# Recognition of an XRE family regulator by an antibody Fv

The target, from a Paenibacillus XRE family transcriptional regulator: MDLHPGEIMKLCRIRKKLSQEKLAIDINEIYLAQLTYQMQISRIEAGIEEPNEQLKSAIERALGRLIWTQNNKEA

The starting Fv: VH: QVQLVQSGGGLVKPGGSLRLSCAASGFTFDDSKMSWIRQAPGKGLEWVSDIIIRTGWIEYADFVKGRLTISRDNVKNSMYLHMNSLRVEDTAVYYCARRSKQSDVWGQGTLVTVSA VL: EIVMTQSPGTLSLSPGETATLSCRASQMINDMLLAWYQQRRGQAPRLLIYGLSNRATDTPDRFRGSGSGTDFILTISRLEPEDFAVYYCQYSYDRPTTFGQGTKLEIK

Modelled complex:
């Protein structure tokens, strides 16, 4: 049974020892923008919110793993 | 003190190779997105490559794929631009940068000249 | 591919005047990803404005970014001698990162 993208995202984040807040900070620094915030990361991981395409790509780069593609492999 | 110190560069013939170095100090290297940005003489800024230091995720501009490669050494807090199969149009000042809302840091620039 | 086109190429003004620098995207962009850079002669660039309108550290309040959709403006009020430089807009989407070609602000 395949994990939901939010569950994969959470596992990747925890294995890198990043808090939800730190991940949001890292994403925002990568893009020089306020693309996300801690509560949005929480809702996405819980499966409550679907991120837009820009945020999907930003999360994948920040965690170093493809999550919302057919190949859920680390880059 | 926050700084990026560049080294390498110089004059090389077409088809030649160089390695540019960028040494970081005064900030947390592991948290950084680092960039190579170049500027041909009298021209504008052109993005070359990004690396996310924590994960090693790398992006390249389309024009440099396969010829220029980025790497890092987290022990030395350094990143590198490995330049191969150089062309005259690669002549530029190459900047390394950590672009950040809090601490925007650029190296001093390294001139690469590709000339027959 | 999104192309960022800046106008004018060169702007000639005197200290104390107000400069208006334009940046146009080839299609609608997420303006949260728009930044402006300043490059003084002989120096590396520096971040001036990020996220459309937020001043970077040490950016004087006479620098203001604005715009929406495809049209973006950097306004520099009460020009100081150190403001005569080249200005670049930048859009950072997944890839590629794109700079405009620059506007040179020169003293009249």
């Amino acid at each position: 049974m395949d994990l939901h993208p939010g569950e994969i995202m959470k596992l990747c984040r925890i294995r890198k020892k990043l808090s939800q807040e730190k991940l949001a900070i890292d994403i925002n620094e990568i893009y020089l923008a306020q693309l996300t915030y801690q509560m949005q990361i929480s809702r996405i991981e819980a499966g409550i919110e679907e991120p837009n395409e820009q945020l999907k790509s930003a999360i994948e780069r920040a965690l170093g793993r493809l999550i919302w593609t057919q190949n859920n492999k680390e880059a | 003190q926050v700084q990026l110190v560049q080294s390498g560069g110089g004059l090389v013939k077409p088809g030649g190779s160089l390695r540019l170095s960028c040494a970081a100090s005064g900030f947390t290297f592991d948290d950084s997105k680092m960039s190579w940005i170049r500027q041909a003489p009298g021209k504008g800024l052109e993005w070359v490559s990004d690396i996310i230091i924590r994960t090693g995720w790398i992006e390249y501009a389309d024009f440099v794929k396969g010829r220029l490669t980025i790497s890092r050494d987290n022990v030395k807090n350094s990143m590198y631009l490995h330049m191969n199969s150089l062309r005259v149009e690669d002549t530029a000042v190459y900047y390394c940068a950590r672009r950040s809302k809090q601490s925007d840091v650029w190296g001093q620039g390294t001139l690469v000249t590709v000339s027959a | 591919e999104i192309v960022m086109t800046q106008s004018p190429g060169t702007l000639s003004l005197s200290p104390g005047e107000t400069a208006t620098l334009s940046c146009r995207a080839s299609q609608m962009i997420n303006d949260m990803l728009l930044a402006w850079y300043q490059q003084r002669r002989g120096q590396a660039p520096r971040l001036l404005i990020y996220g459309l309108s937020n001043r970077a550290t040490d950016t004087p309040d006479r620098f203001r970014g604005s715009g929406s959709g495809t049209d973006f403006i950097l306004t520099i009020s009460r020009l100081e001698p150190e403001d005569f430089a080249v200005y670049y807009c930048q859009y950072s989407y997944d890839r590629p990162t794109t700079f405009g070609q620059g506007t040179k602000l020169e003293i009249k």

The site spans target Lys16 to Leu35 and Gln54 to Leu66, including both helices and loops. Heavy-chain (HC) residues face Glu29, Ile30 and the surroundings of Arg61, while light-chain (LC) residues face Tyr31 to Leu35, Gln54, Ser57 and Arg61.

Residues without an HC or LC label belong to the target, and numbering runs sequentially along each chain. All structures and binding outcomes are computed, with none measured in the laboratory.

## HC p.Ile52Ser and LC p.Tyr93Val

Once these changes are made, the Fv is predicted to grip far more loosely than the starting design. Originally, HC Ile52 in CDR-H2 rests against Ile30 and Arg61, and LC Tyr93 in CDR-L3 against Gln54. Both replacements remove packing surface, but no reliable pose emerges to show which matters.

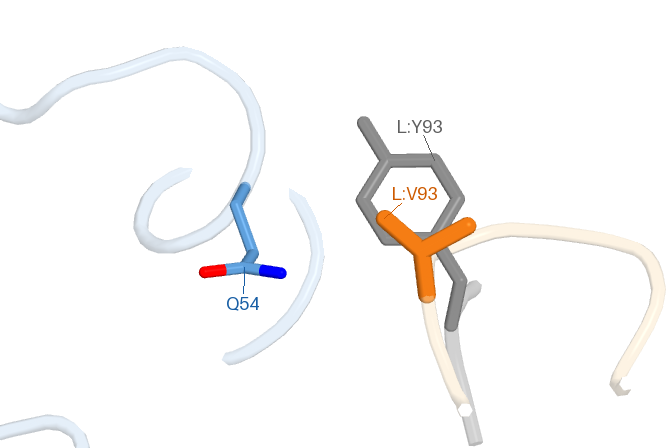
LC p.Tyr93Val near Gln54, with the old side chain gray, the new orange and target residues blue. Each close-up shows one of several predicted models, with close polar atoms joined by dashes; the text goes by what most predictions agree on, which may be fewer bonds.

## HC p.Ile52Met/p.Ser100Val

The computed verdict is strongly detrimental. Methionine trades the branched shape of HC Ile52 for flexibility, and valine cannot reproduce the side-chain hydrogen bonding of HC Ser100, Glu29's partner in CDR-H3. The pose is again uncertain, so the starting design stays.

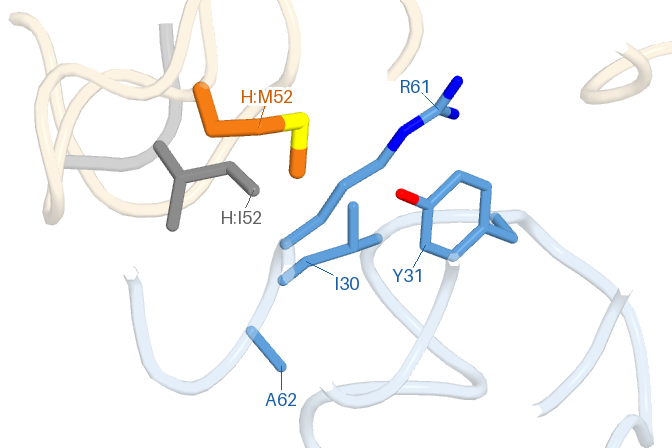
HC p.Ile52Met with Ile30, Tyr31, Arg61 and Ala62.

## HC p.Thr55Asn and LC p.Tyr93Phe

Binding is expected to increase, making this the best design so far. In CDR-H2, HC Thr55 hydrogen-bonds to the Arg61 backbone; asparagine also reaches that of Ala62, plausibly capping the helix end. LC Phe93 extends its packing from Gln54 to Tyr31 and Ser57. Either could outweigh the contacts lost in CDR-H1.

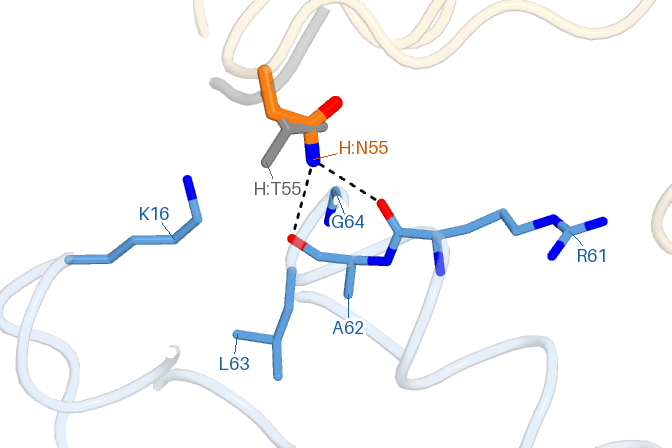
HC p.Thr55Asn with Lys16 and Arg61 to Gly64.

## HC p.Ser100Arg/p.Lys101Arg and LC p.Met32Gln

Versus the best design so far, this variant is probably an equally good binder, and is not retained. HC Lys101 only grazes Leu32, whereas arginine pairs with Glu29 and hydrogen-bonds to Gln34. HC Arg100 remains peripheral. In CDR-L1, LC Gln32 gives up methionine's packing on Gln34 and Leu35, perhaps offsetting the gains.

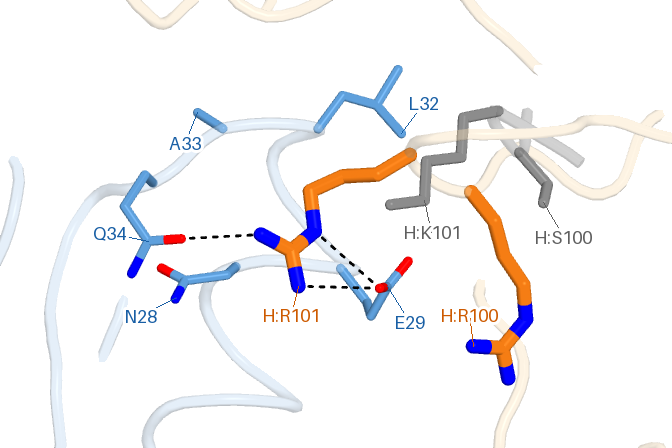
HC p.Ser100Arg/p.Lys101Arg with Asn28, Glu29 and Leu32 to Gln34.

## HC p.Asn55Glu and LC p.Asp94Glu

Introduced together, these changes compromise the predicted affinity. HC Glu55 gains a salt bridge to Lys16 but forfeits the backbone hydrogen bonds, since its carboxylate cannot donate to carbonyls. In CDR-L3, LC Glu94 keeps aspartate's links to Ser57 and Arg61 but loses its hydrogen bond to Tyr31.

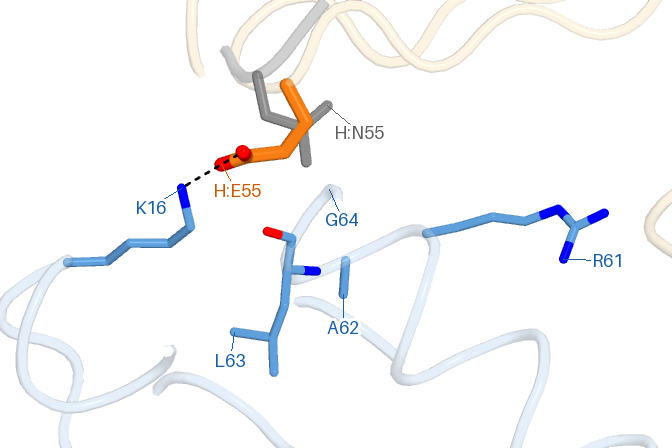
HC p.Asn55Glu with Lys16 and Arg61 to Gly64.

## HC p.Lys101Arg and LC p.Asp94Asn

The modelled Fv grips about as tightly as the best design so far, which stays. HC Arg101 again pairs with Glu29. LC Asn94 loses the Arg61 salt bridge yet keeps hydrogen bonds to Tyr31 and Ser57, suggesting that charge is dispensable there or compensated elsewhere.

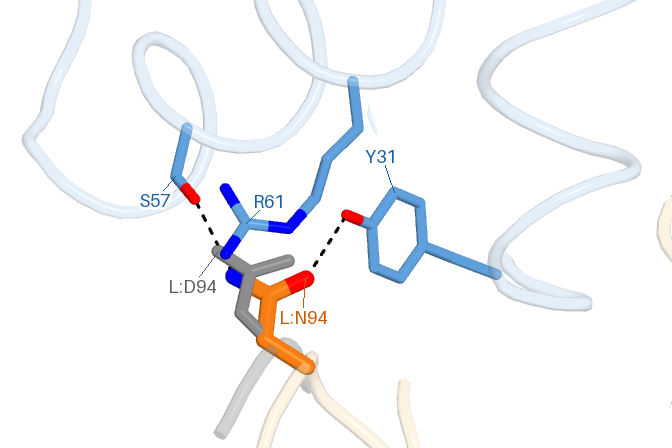
LC p.Asp94Asn with Tyr31, Ser57 and Arg61.

## LC p.Met32Gln/p.Leu33Asn

The prediction for this CDR-L1 pair is detrimental. Packing by LC Met32 on Gln34 and Leu35, and by LC Leu33 on Tyr31, gives way to hydrogen bonds with the Gln34 backbone and Gln54. These apparently repay the lost nonpolar contact poorly.

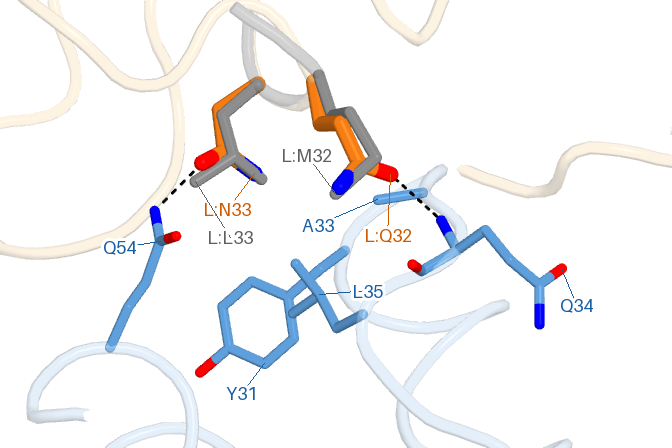
LC p.Met32Gln/p.Leu33Asn with Tyr31, Gln34, Leu35 and Gln54.

## LC p.Gly51Leu/p.Tyr91Phe/p.Arg95Leu

Binding is expected to fall sharply. In CDR-L3, LC Phe91 lacks tyrosine's hydroxyl and its bond to Gln54, while LC Leu95 newly meets Arg61. LC Leu51 adds bulk to CDR-L2 but little contact. The pose shifts, detaching HC Ile52 and HC Asn55 from Arg61, which may explain the loss.

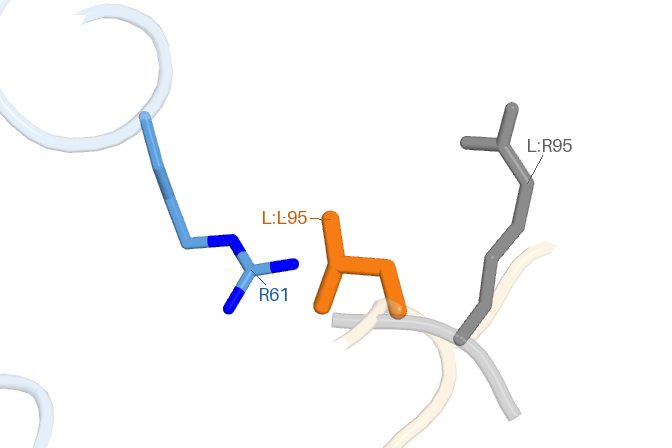
LC p.Arg95Leu beside Arg61.

## HC p.Arg99Tyr and LC p.Tyr50Asp

This variant is probably a much weaker binder than the best design so far. HC Arg99 in CDR-H3 and framework LC Tyr50 both lie against Leu32. Afterwards, HC Tyr99 only brushes it and LC Asp50 makes no lasting contact. A carboxylate is presumably poor cover for leucine.

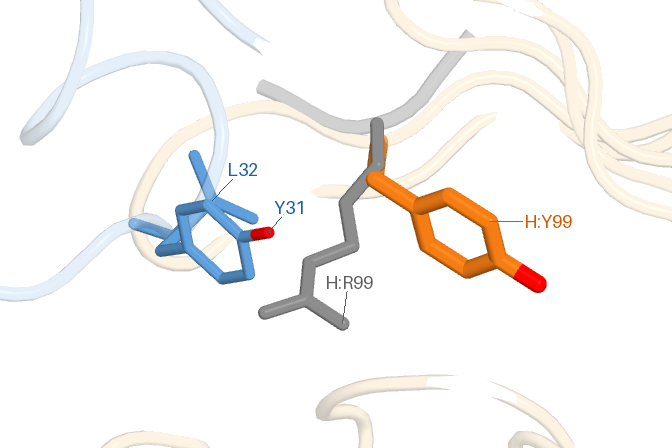
HC p.Arg99Tyr with Tyr31 and Leu32.

## HC p.Lys33Arg and LC p.Tyr91Gly/p.Phe93Tyr

These changes severely compromise the computed affinity. HC Lys33 in CDR-H1 only skims Ile30 beforehand. Glycine removes the LC Tyr91 side chain that binds Gln54, possibly loosening CDR-L3, while LC Tyr93 restores the original ring. Without a dependable pose, the cause remains unresolved.

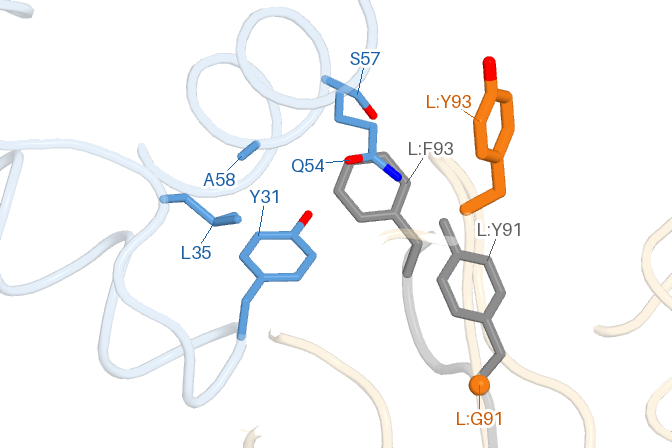
LC p.Tyr91Gly/p.Phe93Tyr laid onto the earlier design's pose, with Tyr31, Gln54 and Ser57.

## HC p.Asn55Val/p.Glu59Ser

Once these CDR-H2 changes are made, the predicted grip loosens. HC Val55 contacts Lys16, Leu63 and Gly64, but its side chain cannot replace asparagine's hydrogen bonds. HC Ser59 abandons the salt bridge to Arg61. Both thus remove polar recognition around the same residue.

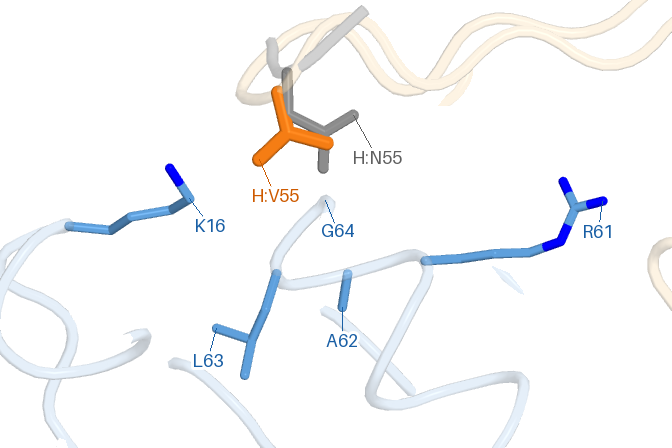
HC p.Asn55Val with Lys16 and Arg61 to Gly64.

## HC p.Ile52Val and LC p.Met32Val/p.Phe93Leu

The computed verdict is heavily unfavorable. The shorter HC Val52 scarcely reaches Ile30 and Arg61, LC Val32 exchanges Gln34 and Leu35 for Ala33, and LC Leu93 keeps Tyr31 and Gln54 but loses Ser57. Smaller side chains probably leave the interface underfilled.

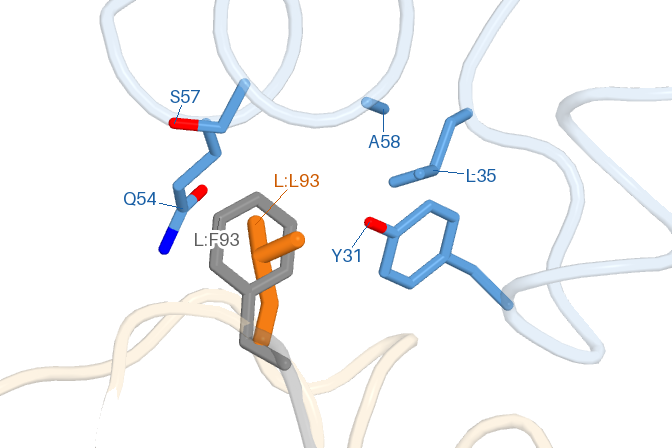
LC p.Phe93Leu with Tyr31, Gln54 and Ser57.

## HC p.Ile52Leu and LC p.Phe93Leu

Binding is expected to drop steeply. HC Leu52 keeps Ile30 but meets Glu29 instead of Arg61. LC Leu93 gains backbone hydrogen bonds to Tyr31 and Arg61, but the pose moves and HC Asn55 loses its hold. Leucine matches isoleucine in size, so shape may matter at HC 52.

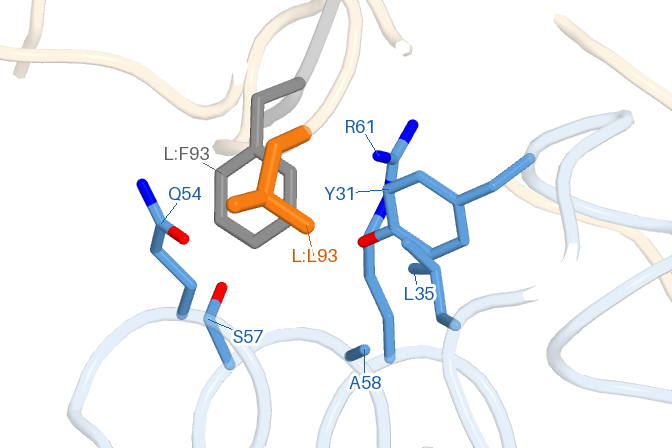
LC p.Phe93Leu with Tyr31, Gln54, Ser57 and Arg61.

## LC p.Met32Gln/p.Ser92Asn/p.Asp94Asn

This variant is probably the stronger binder, and becomes the best design so far. In CDR-L3, LC Ser92 only grazes Tyr31, whereas asparagine hydrogen-bonds to its backbone. LC Asn94 sheds the Arg61 salt bridge, keeps its hydrogen bonds and packs against Tyr31. LC Gln32 makes only slight contact, while HC Lys33 and HC Lys101 gain backbone bonds to Ile30 and Ala33. Closer recognition of Tyr31 is a plausible cause, though no change is isolated.

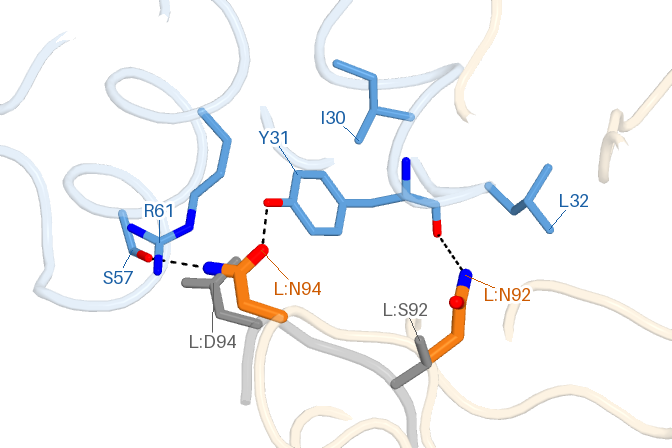
LC p.Ser92Asn/p.Asp94Asn with Ile30, Tyr31, Leu32, Ser57 and Arg61.

## HC p.Arg99Phe and LC p.Asn94Asp

Predicted affinity is compromised relative to the best design so far. HC Phe99 packs on Leu32, which arginine now only brushes, but HC Lys101 loses Leu32 and Ala33. LC Asp94 disengages, and Arg61 switches from HC Glu59 to HC Asp50. Aspartate engaged the target earlier, so its detachment may reflect the altered surroundings.

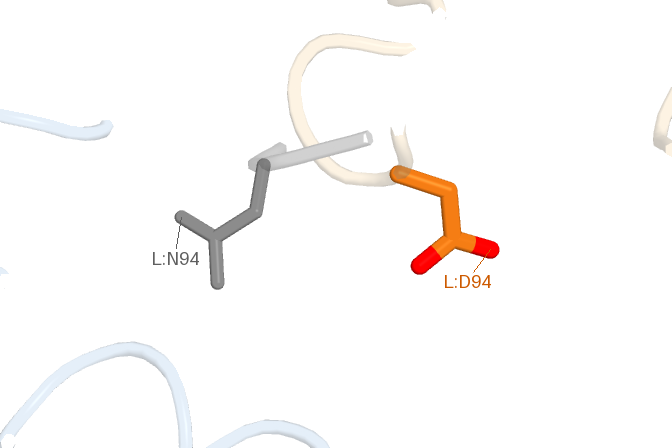
LC p.Asn94Asp, with the old binder laid onto the new pose and no target residue close enough to draw.

## HC p.Asp31Gly and LC p.Phe93Asp

The modelled grip is about unchanged, and neither change is kept. In CDR-H1, HC Gly31 trades a marginal contact with Lys22 for one with Ile30. LC Asp93 largely surrenders the ring's packing on Tyr31 and Gln54, and LC Tyr91 loses its Gln54 bond. The contacts do not explain this tolerance.

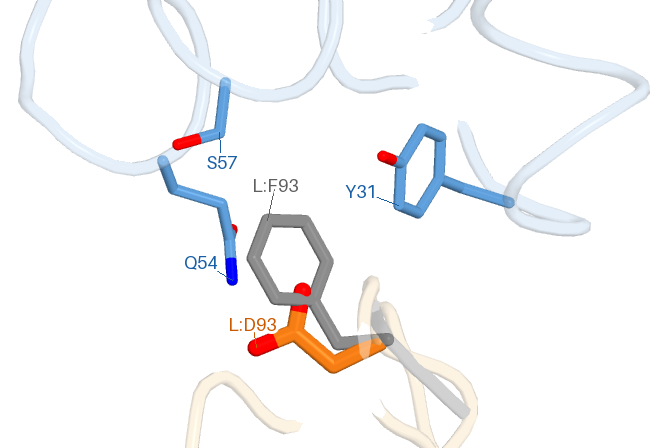
LC p.Phe93Asp with Tyr31, Gln54 and Ser57.

## HC p.Arg99Trp and LC p.Asn30Arg/p.Leu33Ala

The computed effect is detrimental. Like phenylalanine, HC Trp99 packs on Leu32 while HC Lys101 loses its hold, suggesting competition. In CDR-L1, LC Arg30 leaves Gln54 for the Leu35 backbone, and LC Ala33 no longer covers Tyr31.

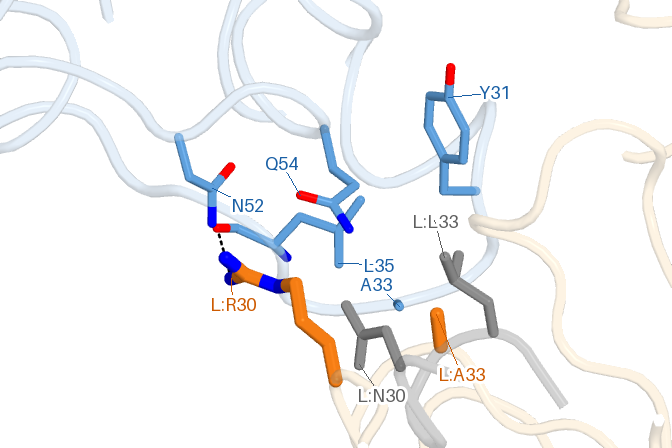
LC p.Asn30Arg/p.Leu33Ala with Tyr31, Ala33, Leu35 and Gln54.

## HC p.Ser100Glu and LC p.Gln32Lys/p.Leu33Asn

Binding is expected to decrease greatly. HC Glu100 only grazes Leu32 and may be repelled by Glu29, which serine borders. LC Lys32 gains a bond to the Gln34 backbone, but LC Asn33 gives up packing on Tyr31. HC Lys33 also releases Ile30, and HC Lys101 releases Leu32.

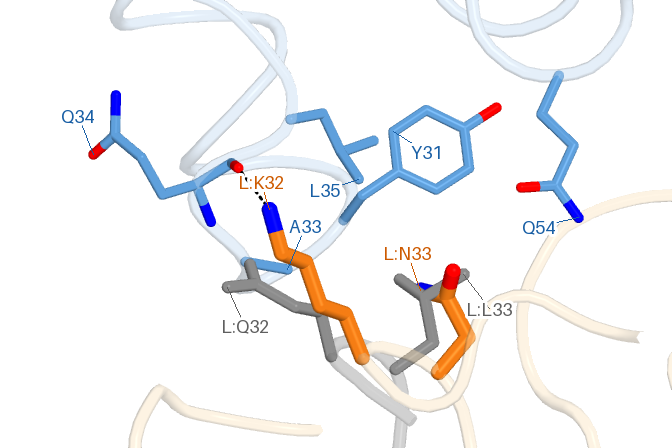
LC p.Gln32Lys/p.Leu33Asn with Tyr31, Gln34, Leu35 and Gln54.

## What the target asks of a binder

The best design overall carries HC p.Thr55Asn and LC p.Met32Gln/p.Ser92Asn/p.Tyr93Phe/p.Asp94Asn. It is predicted to bind far better than the start, with moderate confidence in its interface.

Its sequence: VH: QVQLVQSGGGLVKPGGSLRLSCAASGFTFDDSKMSWIRQAPGKGLEWVSDIIIRNGWIEYADFVKGRLTISRDNVKNSMYLHMNSLRVEDTAVYYCARRSKQSDVWGQGTLVTVSA VL: EIVMTQSPGTLSLSPGETATLSCRASQMINDQLLAWYQQRRGQAPRLLIYGLSNRATDTPDRFRGSGSGTDFILTISRLEPEDFAVYYCQYNFNRPTTFGQGTKLEIK

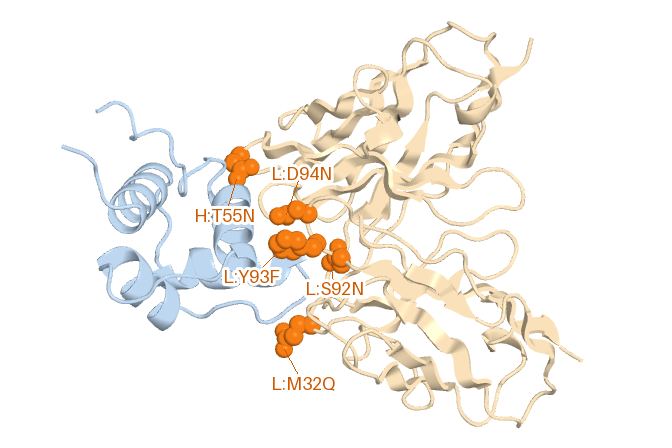
The final complex, with the target pale blue, the binder pale orange and side chains that differ from the start as orange spheres.

Because every step combines changes, single-position preferences remain inferences. Around Arg61, the predictions favor branched, nonpolar HC Ile52, a backbone-binding amide at HC 55 and acidic HC Glu59. The unvaried HC Trp57 covers Gly64 to Leu66.

Along Ile30 to Ala33, they favor nonpolar cover from LC Leu33, LC Leu47 and LC Tyr50, with backbone bonds from HC Lys33, HC Lys101 and LC Asn92. Neutral polar groups suit Gln54 and Ser57, as supplied by LC Asn30, LC Tyr91 and LC Asn94. LC Phe93 packs on Tyr31 and Gln54, although its ring appears replaceable by aspartate.

The predictions argue against replacing HC Ile52 or LC Tyr91, placing aromatic rings at HC 99, making LC 33 small or polar, and trading backbone hydrogen bonds at HC 55 for packing or a salt bridge.